Substitutions in a nanobody against a DUF465 protein

The surface this nanobody covers is mostly helical: a patch of small and aliphatic side chains, bordered by polar and charged ones, with a short loop at one end. It belongs to a DUF465 domain-containing protein from Alphaproteobacteria. Every structure and outcome here is computed, and none has been measured.

The target sequence: MPDPEALAEIEQRIAIIRDNLRELVEQAAGYSGAADEELNSDRIANQQARLDALLKERDELLKQ

The starting nanobody: ELQLVESGGGLVQAGGSLTVSCAASGFTDSFLPNHWSRQAPGKERELVATIFAEDRKTYADTVKGRFTISRDNAKNTLYLQMNSLKPEDTAMYYCARLNYGGGWRYYWGQGTQVTVSG

Backbone model:
């Protein structure tokens, strides 16, 4: 049985990163400068990697 | 080398439907966010729809319930199905995609024109 507190914490972190990704992609739609686009692109890649890791952790927790 | 080509735009009557496509070539990262944006004359470019690596989809409030983003990873193609089109949807539609090639960068296509009359 998954620990309810651990599951709730992971779900909260997932929700925060999903909001961050939504905002970053929205910002990307308006960029015209190379430096701003590059920084935004790095942030999107990092947030997506963190999200992927959290989703795997959640899947493993749910197997318990 | 890296290329995004939008297609499927055209003239359609209000209330009608249209699907636009974005074929990608040369890209090595197929699981990062892809999105559709649009720009009407005299307006800023706005985000329309995003599909994320885990297949989560988000939409601008102005298109929710009418537009559907999807992709076919085997064909490396992004789609936007547009239903219940309004004159306000008239714009050049662009796809965009993140890729790594010495740094993370967004790549944009040339756009495909969608014109909604009536």
């Amino acid at each position: 049985m998954p620990d309810p507190e651990a599951l709730a914490e992971i779900e909260q972190r997932i929700a925060i990163i999903r909001d961050n990704l939504r905002e970053l992609v929205e910002q990307a739609a308006g960029y015209s400068g190379a430096a701003d686009e590059e920084l935004n692109s790095d942030r999107i890649a990092n947030q997506q990697a963190r999200l992927d890791a959290l989703l795997k952790e959640r899947d493993e927790l749910l197997k318990q | 080398e890296l290329q995004l080509v939008e297609s499927g735009g055209g003239l359609v009557q209000a209330g009608g439907s249209l699907t636009v496509s974005c074929a990608a070539s040369g890209f090595t990262d197929s699981f990062l966010p892809n999105h559709w944006s649009r720009q009407a004359p005299g307006k800023e470019r706005e985000l329309v729809a995003t599909i994320f690596a885990e297949d989560r989809k988000t939409y601008a409030d102005t298109v929710k319930g009418r537009f559907t983003i999807s992709r076919d990873n085997a064909k490396n193609t992004l789609y936007l199905q547009m239903n219940s089109l309004k004159p306000e949807d008239t714009a050049m539609y662009y796809c965009a995609r993140l890729n790594y090639g010495g740094g993370w960068r967004y790549y944009w296509g040339q756009g495909t024109q969608v014109t909604v009359s009536g």

Numbering runs sequentially along each chain, not by an antibody scheme. Target residues are marked as such, and all others belong to the binder. Each round begins from the running best, initially the starting nanobody.

Round 1. Is Leu32 to Val, together with Leu98 to Val, deleterious to binding?

Result: Yes, it is predicted to be deleterious. Leu32 in CDR1 rests against target Gln48, and Leu98 in CDR3 covers target Ser41, Ile44 and Ala45. With both shortened, the binder cannot be placed reliably, perhaps because it no longer reaches that helix well.

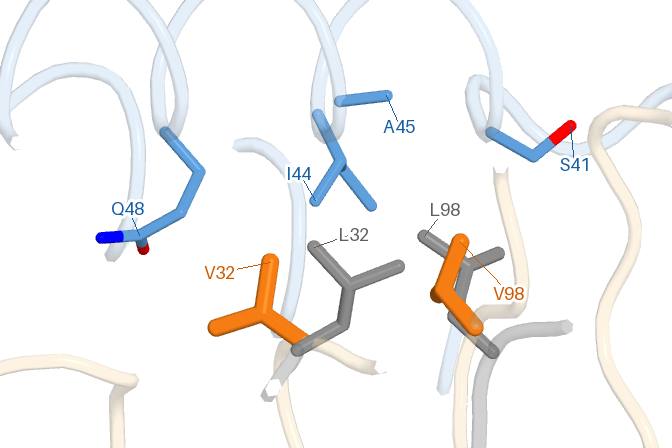
Leu32 to Val and Leu98 to Val, with old side chains in gray, new ones in orange, and target Ser41, Ile44, Ala45 and Gln48 in blue. Here and below, any dashes link polar atoms that lie close in one sampled model; some don't hold up in repeat predictions, and the text doesn't count them.

Round 2. Would you keep the Phe52 to Ile variant or drop it?

Result: Drop it; predicted binding suffers. Phe52 in CDR2 lies against target Leu21, while the variant has no dependable binding position. Both side chains are hydrophobic, so a flat ring may simply fit better than a branched chain.

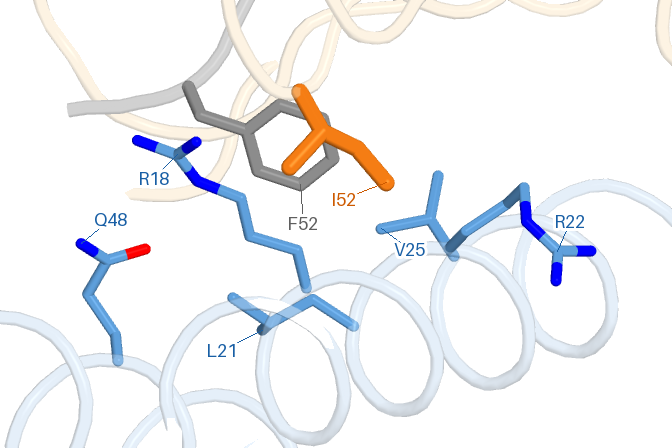
Phe52 to Ile, with target Leu21, Arg22 and Val25.

Round 3. Does Pro33 to Ala improve complementarity at the interface?

Result: No, modelled binding worsens sharply. Pro33 in CDR1 touches target Val25 and Ile44, and with alanine the docking becomes uncertain. Proline probably supplies both a compact nonpolar surface and a restraint on the loop.

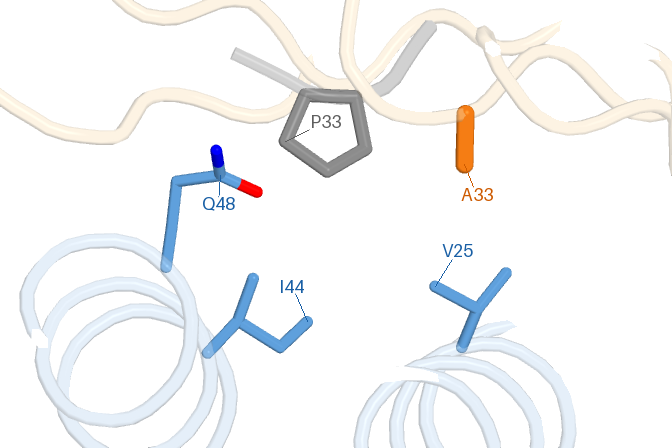
Pro33 to Ala, with target Val25, Ile44 and Gln48.

Round 4. Does Phe52 to Tyr, with Trp104 to Met, give better affinity than the running best has?

Result: No, predicted affinity is far poorer. Phe52 meets target Leu21, and Trp104 in CDR3 spreads over target Ser41, Asp42 and Ala45. The variant yields no convincing complex; the added hydroxyl, the lost indole or both could be responsible.

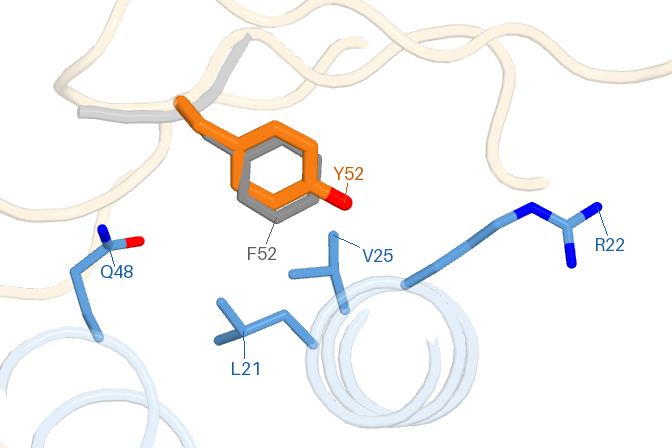
Phe52 to Tyr, laid onto the earlier design's pose, with target Leu21, Arg22 and Val25.

Round 5. Is Leu32 to Val deleterious on its own?

Result: No, it is predicted to be neutral, and Leu32 stays. Valine only grazes target Gln48, where leucine rests against it, yet little changes. This points to Leu98 to Val as the likelier source of harm in round 1.

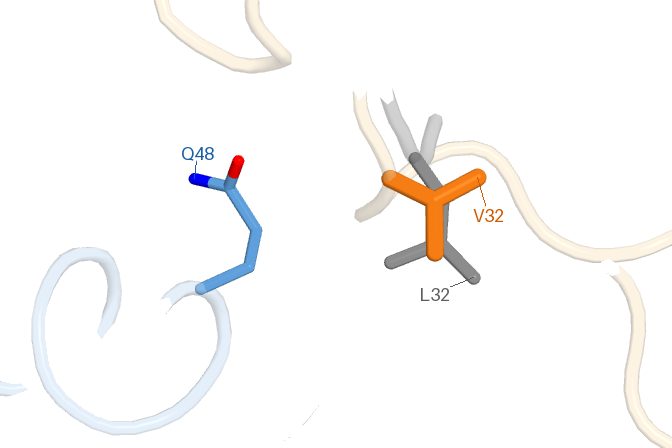
Leu32 to Val, beside target Gln48.

Round 6. Would you keep or drop Arg56 to Tyr?

Result: Keep it; predicted binding improves, and Tyr56 joins the running best. Arg56 in CDR2 lies against target Arg18, putting positive charges side by side. Tyrosine preserves the contact with a neutral ring, which presumably relieves the repulsion. The gain comes even though Leu32 slips away from target Gln48.

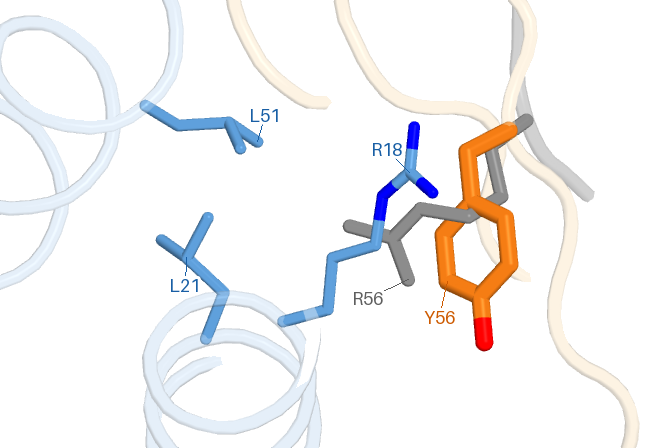
Arg56 to Tyr, with target Arg18, Leu21 and Leu51.

Round 7. Does Glu54 to Leu make the interface more complementary?

Result: No, computed binding is much worse. Glu54 in CDR2 forms a salt bridge with target Arg18, hydrogen-bonds to target Gln48 and touches target Leu51 and Leu55. Leucine removes a like-charge pairing with target Asp52 but leaves the binder without a clear placement, suggesting that the polar bonds outweigh that repulsion.

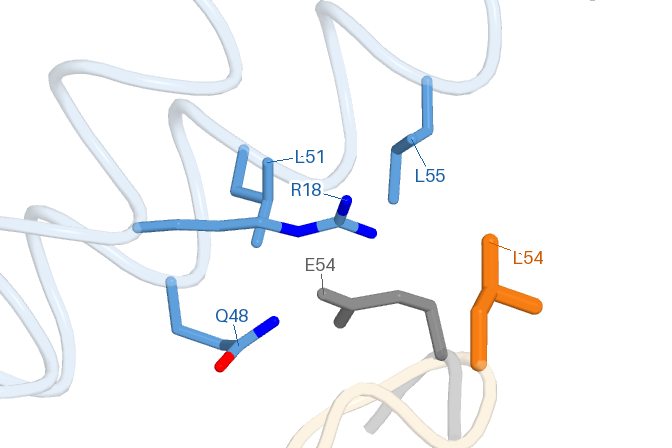
Glu54 to Leu, with target Arg18, Gln48, Leu51 and Leu55.

Round 8. Does Thr50 to Arg, with Phe52 to Tyr, raise affinity above that of the running best?

Result: No, expected affinity falls steeply. Thr50 in CDR2 sits on target Val25, and Phe52 now touches target Leu21 and Val25. No trustworthy complex emerges. A long charged chain and an extra hydroxyl could each be unwelcome on this nonpolar patch, but their effects are not separated.

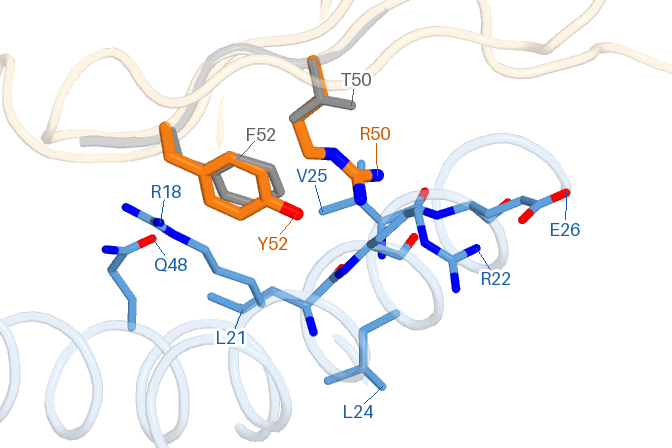
Thr50 to Arg and Phe52 to Tyr, laid onto the earlier design's pose, with target Leu21, Arg22, Val25 and Glu26.

Round 9. Is Phe52 to His, with Leu98 to Phe, deleterious to binding?

Result: No; the pair is predicted to be advantageous, and both are carried forward. His52 keeps target Leu21 but gives up target Val25. Phe98 covers target Ser41, Ile44 and Ala45 as leucine does, perhaps more fully, although neither substitution can take the credit alone.

The surroundings shift too. Glu54 gains a salt bridge to target Arg58, loses its hydrogen bond to target Gln48 and moves away from target Asp52. Leu32 regains target Gln48, and Pro33 trades target Ile44 for target Val25.

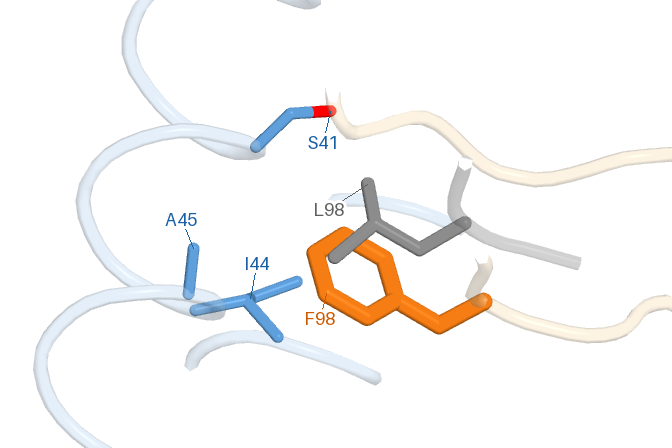
Leu98 to Phe, with target Ser41, Ile44 and Ala45.

Round 10. Would you keep or drop a variant with Leu32 to Ser and Arg105 to Ser?

Result: Drop it; modelled binding suffers. Ser32 only brushes target Gln48, position 105 in CDR3 loses its faint touch on target Ser41, and Tyr106 comes off target Val25. These small losses may add up.

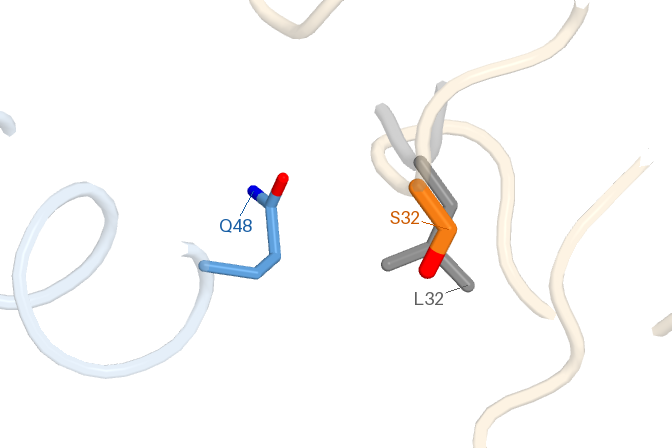
Leu32 to Ser, beside target Gln48.

Round 11. Does Phe31 to Asn, with Glu54 to Asp, improve complementarity?

Result: No, predicted binding worsens greatly, and the binding position is left in doubt. Phe31 in CDR1 lies on target Gln48 and Asp52, while Glu54 bridges target Arg18 and Arg58. Aspartate keeps the charge but is one carbon shorter, so it may not reach those arginines, though this pair alone cannot show that.

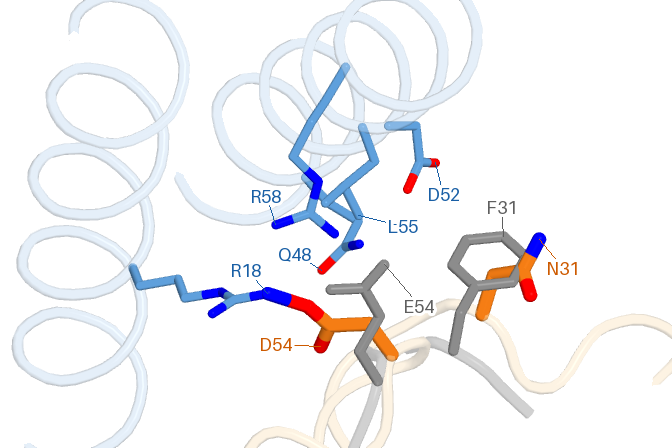
Phe31 to Asn and Glu54 to Asp, with target Arg18, Gln48, Asp52 and Arg58.

Round 12. Does Pro33 to Leu give better affinity than the running best has?

Result: No, computed affinity is far poorer. Pro33 nestles against target Val25, and the leucine variant finds no reliable fit. Since smaller and larger nonpolar replacements both fare badly, proline's particular shape and backbone restraint seem to be what counts.

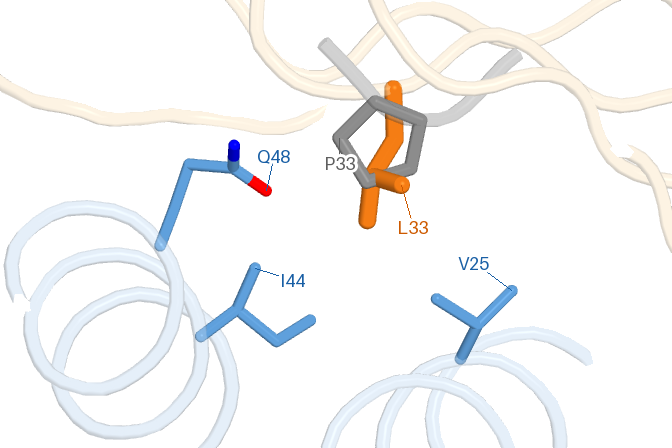
Pro33 to Leu, with target Val25, Ile44 and Gln48.

Round 13. Is Phe31 to Asn deleterious by itself?

Result: No; it is predicted to help, and Asn31 enters the running best. A hydrophobic ring lying on polar target Gln48 and Asp52 gives way to a backbone hydrogen bond with that glutamine. A polar residue appears better suited to this edge, which also implicates Glu54 to Asp in round 11.

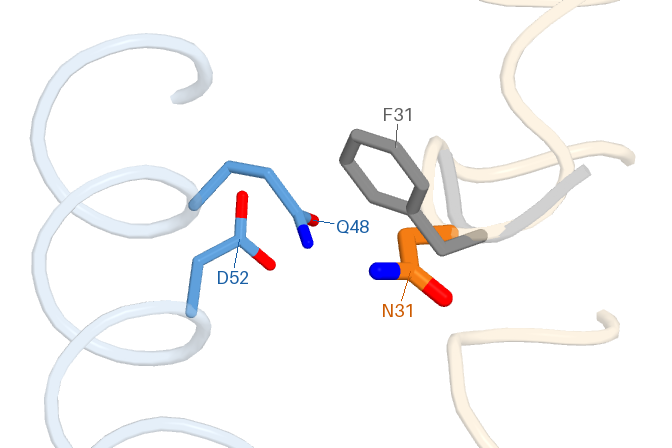
Phe31 to Asn, with target Gln48 and Asp52.

Round 14. Would you keep or drop His52 to Ser combined with Thr58 to Gln?

Result: Drop it; expected binding suffers badly. His52 contacts target Leu21, Thr58 in CDR2 contacts target Arg22, and the variant has no well-defined arrangement on the target. Serine may leave a gap in place of the ring, though the longer glutamine could also interfere.

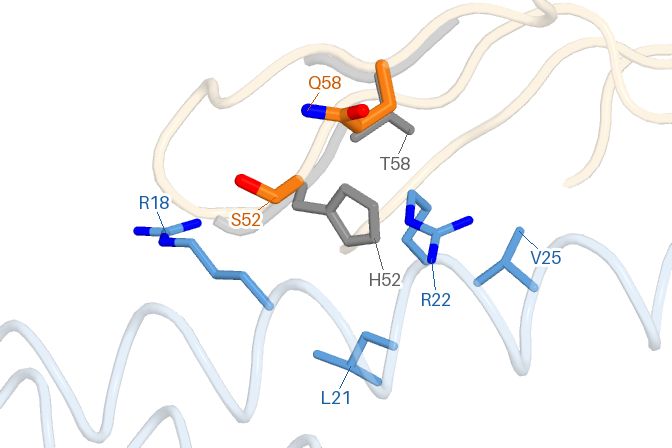
His52 to Ser and Thr58 to Gln, laid onto the earlier design's pose, with target Arg18, Leu21, Arg22 and Val25.

Round 15. Does Trp104 to Tyr improve the fit to the target?

Result: No, modelled binding worsens. Either ring touches target Ala45, but with tyrosine here, nearby Tyr106 loses target Val25. The larger indole may help hold CDR3 in position.

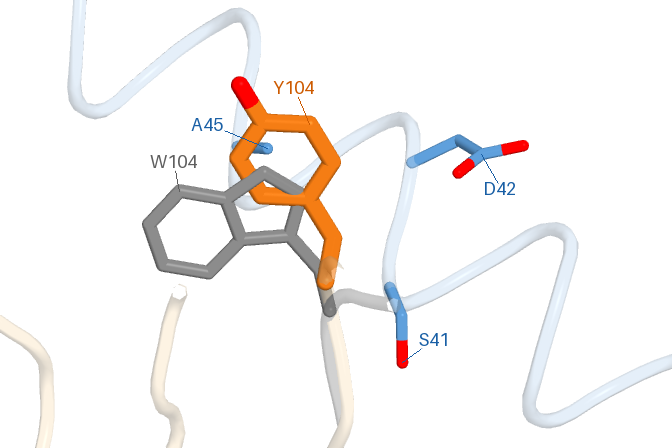
Trp104 to Tyr, with target Ser41, Asp42 and Ala45.

Round 16. Does Asn31 to Ser, with Trp104 to Tyr, beat the running best in affinity?

Result: No, predicted affinity is much poorer. Ser31 retains the backbone hydrogen bond to target Gln48. Tyr104 exchanges contact with target Ala45 for a backbone hydrogen bond to target Ser41, and Tyr106 again loses target Val25. The drop exceeds that for Tyr104 alone, suggesting that serine adds a cost the contacts do not clearly explain.

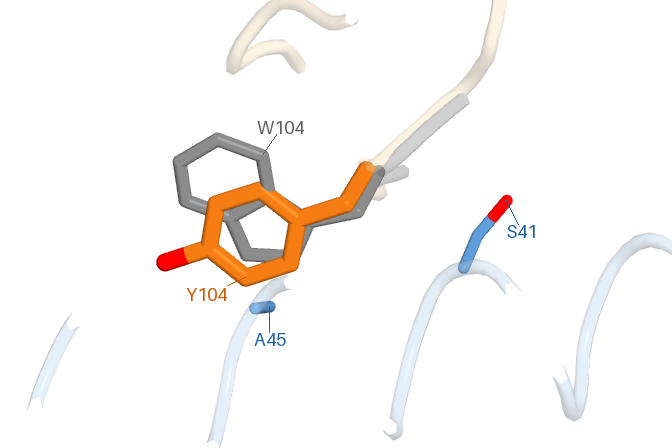
Trp104 to Tyr, with target Ser41 and Ala45.

Round 17. Is His52 to Phe, with Tyr106 to Phe, deleterious to binding?

Result: No; it is computed to be advantageous, and both are carried forward. Phe52 reaches target Val25 as well as target Leu21. Phe106 in CDR3 keeps tyrosine's contacts with target Val25, Ala28 and Ile44. Both substitutions make rings less polar over a hydrophobic surface, a plausible benefit, though their shares are unknown.

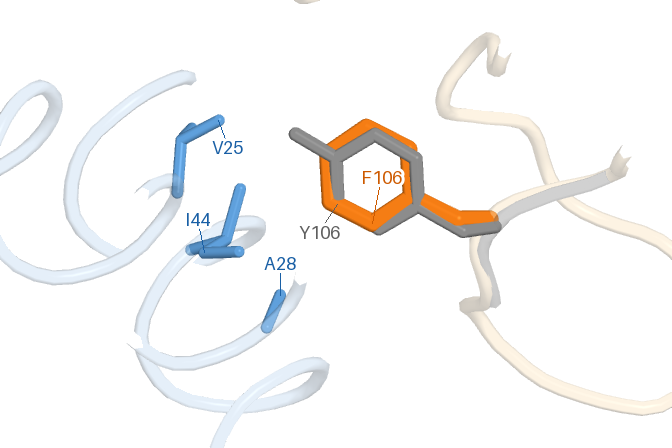
Tyr106 to Phe, with target Val25, Ala28 and Ile44.

Round 18. Would you keep or drop Leu32 to Tyr paired with Phe98 to Val?

Result: Drop it; predicted binding suffers severely. Val98 no longer reaches target Ala45, which Tyr32 now touches along with target Gln48. Thr50, Phe52 and Phe106 all lose target Val25. Asn31 gains a hydrogen bond to target Asp52, Pro33 meets target Ile44 and Phe52 meets target Arg22, but these apparently cannot make up for a loosened hydrophobic centre.

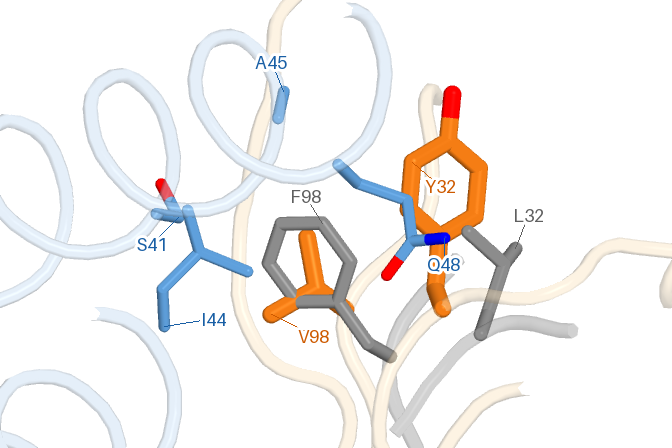
Leu32 to Tyr and Phe98 to Val, with target Ser41, Ile44, Ala45 and Gln48.

Round 19. Does Asn31 to Arg improve complementarity at the interface?

Result: No, modelled binding is about unchanged, and Asn31 stays. Arginine keeps the backbone hydrogen bond to target Gln48 and lies against target Asp52 in a salt bridge, while Trp104 loses target Ser41. A salt bridge at the rim may do little more than repay the cost of ordering and desolvating a long side chain.

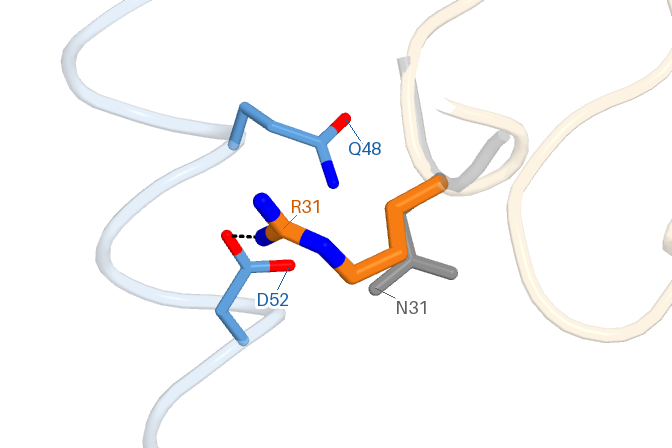
Asn31 to Arg, with target Gln48 and Asp52.

The best design overall comes from round 17. It carries Phe31 to Asn, Arg56 to Tyr, Leu98 to Phe and Tyr106 to Phe, with position 52 back at phenylalanine. It is predicted to bind far better than the start, and its interface is modelled with confidence.

Its sequence: ELQLVESGGGLVQAGGSLTVSCAASGFTDSNLPNHWSRQAPGKERELVATIFAEDYKTYADTVKGRFTISRDNAKNTLYLQMNSLKPEDTAMYYCARFNYGGGWRFYWGQGTQVTVSG

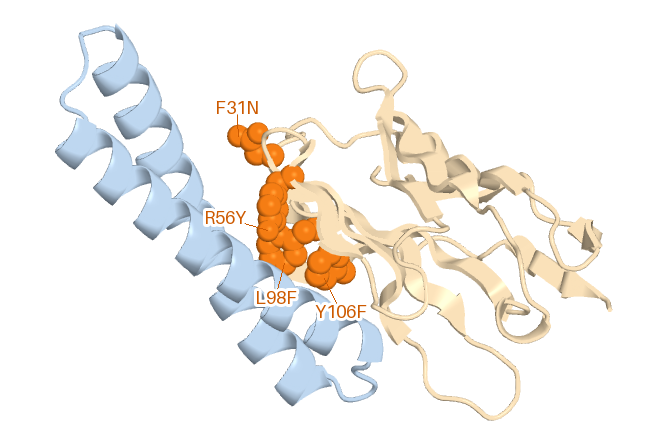
The whole final complex, with the target in pale blue, the binder in pale orange and side chains that differ from the start as orange spheres.

What, then, does this target want from a binder? The predictions favor nonpolar rings over its hydrophobic centre: Phe52 on target Leu21 and Val25, Phe106 on target Val25, Ala28 and Ile44, and Phe98 with Trp104 around target Ser41 and Ala45. Pro33 and the small Thr50 fit beside them. Framework Arg45, Leu47 and Trp108 meet the region around target Ala29, though their importance is untested.

At the rim, the predictions favor glutamate at 54 to reach target Arg18 and Arg58, neutral tyrosine at 56 against target Arg18, and asparagine or arginine at 31 by target Gln48. Position 32 accepts leucine or valine. They weigh against replacing Pro33 or Trp104, putting isoleucine at 52, removing the charge at 54 or setting a positive charge at 56. On the less direct evidence of paired substitutions, they also discourage shortening 54 or 98, and placing arginine at 50 or a hydroxyl at 52.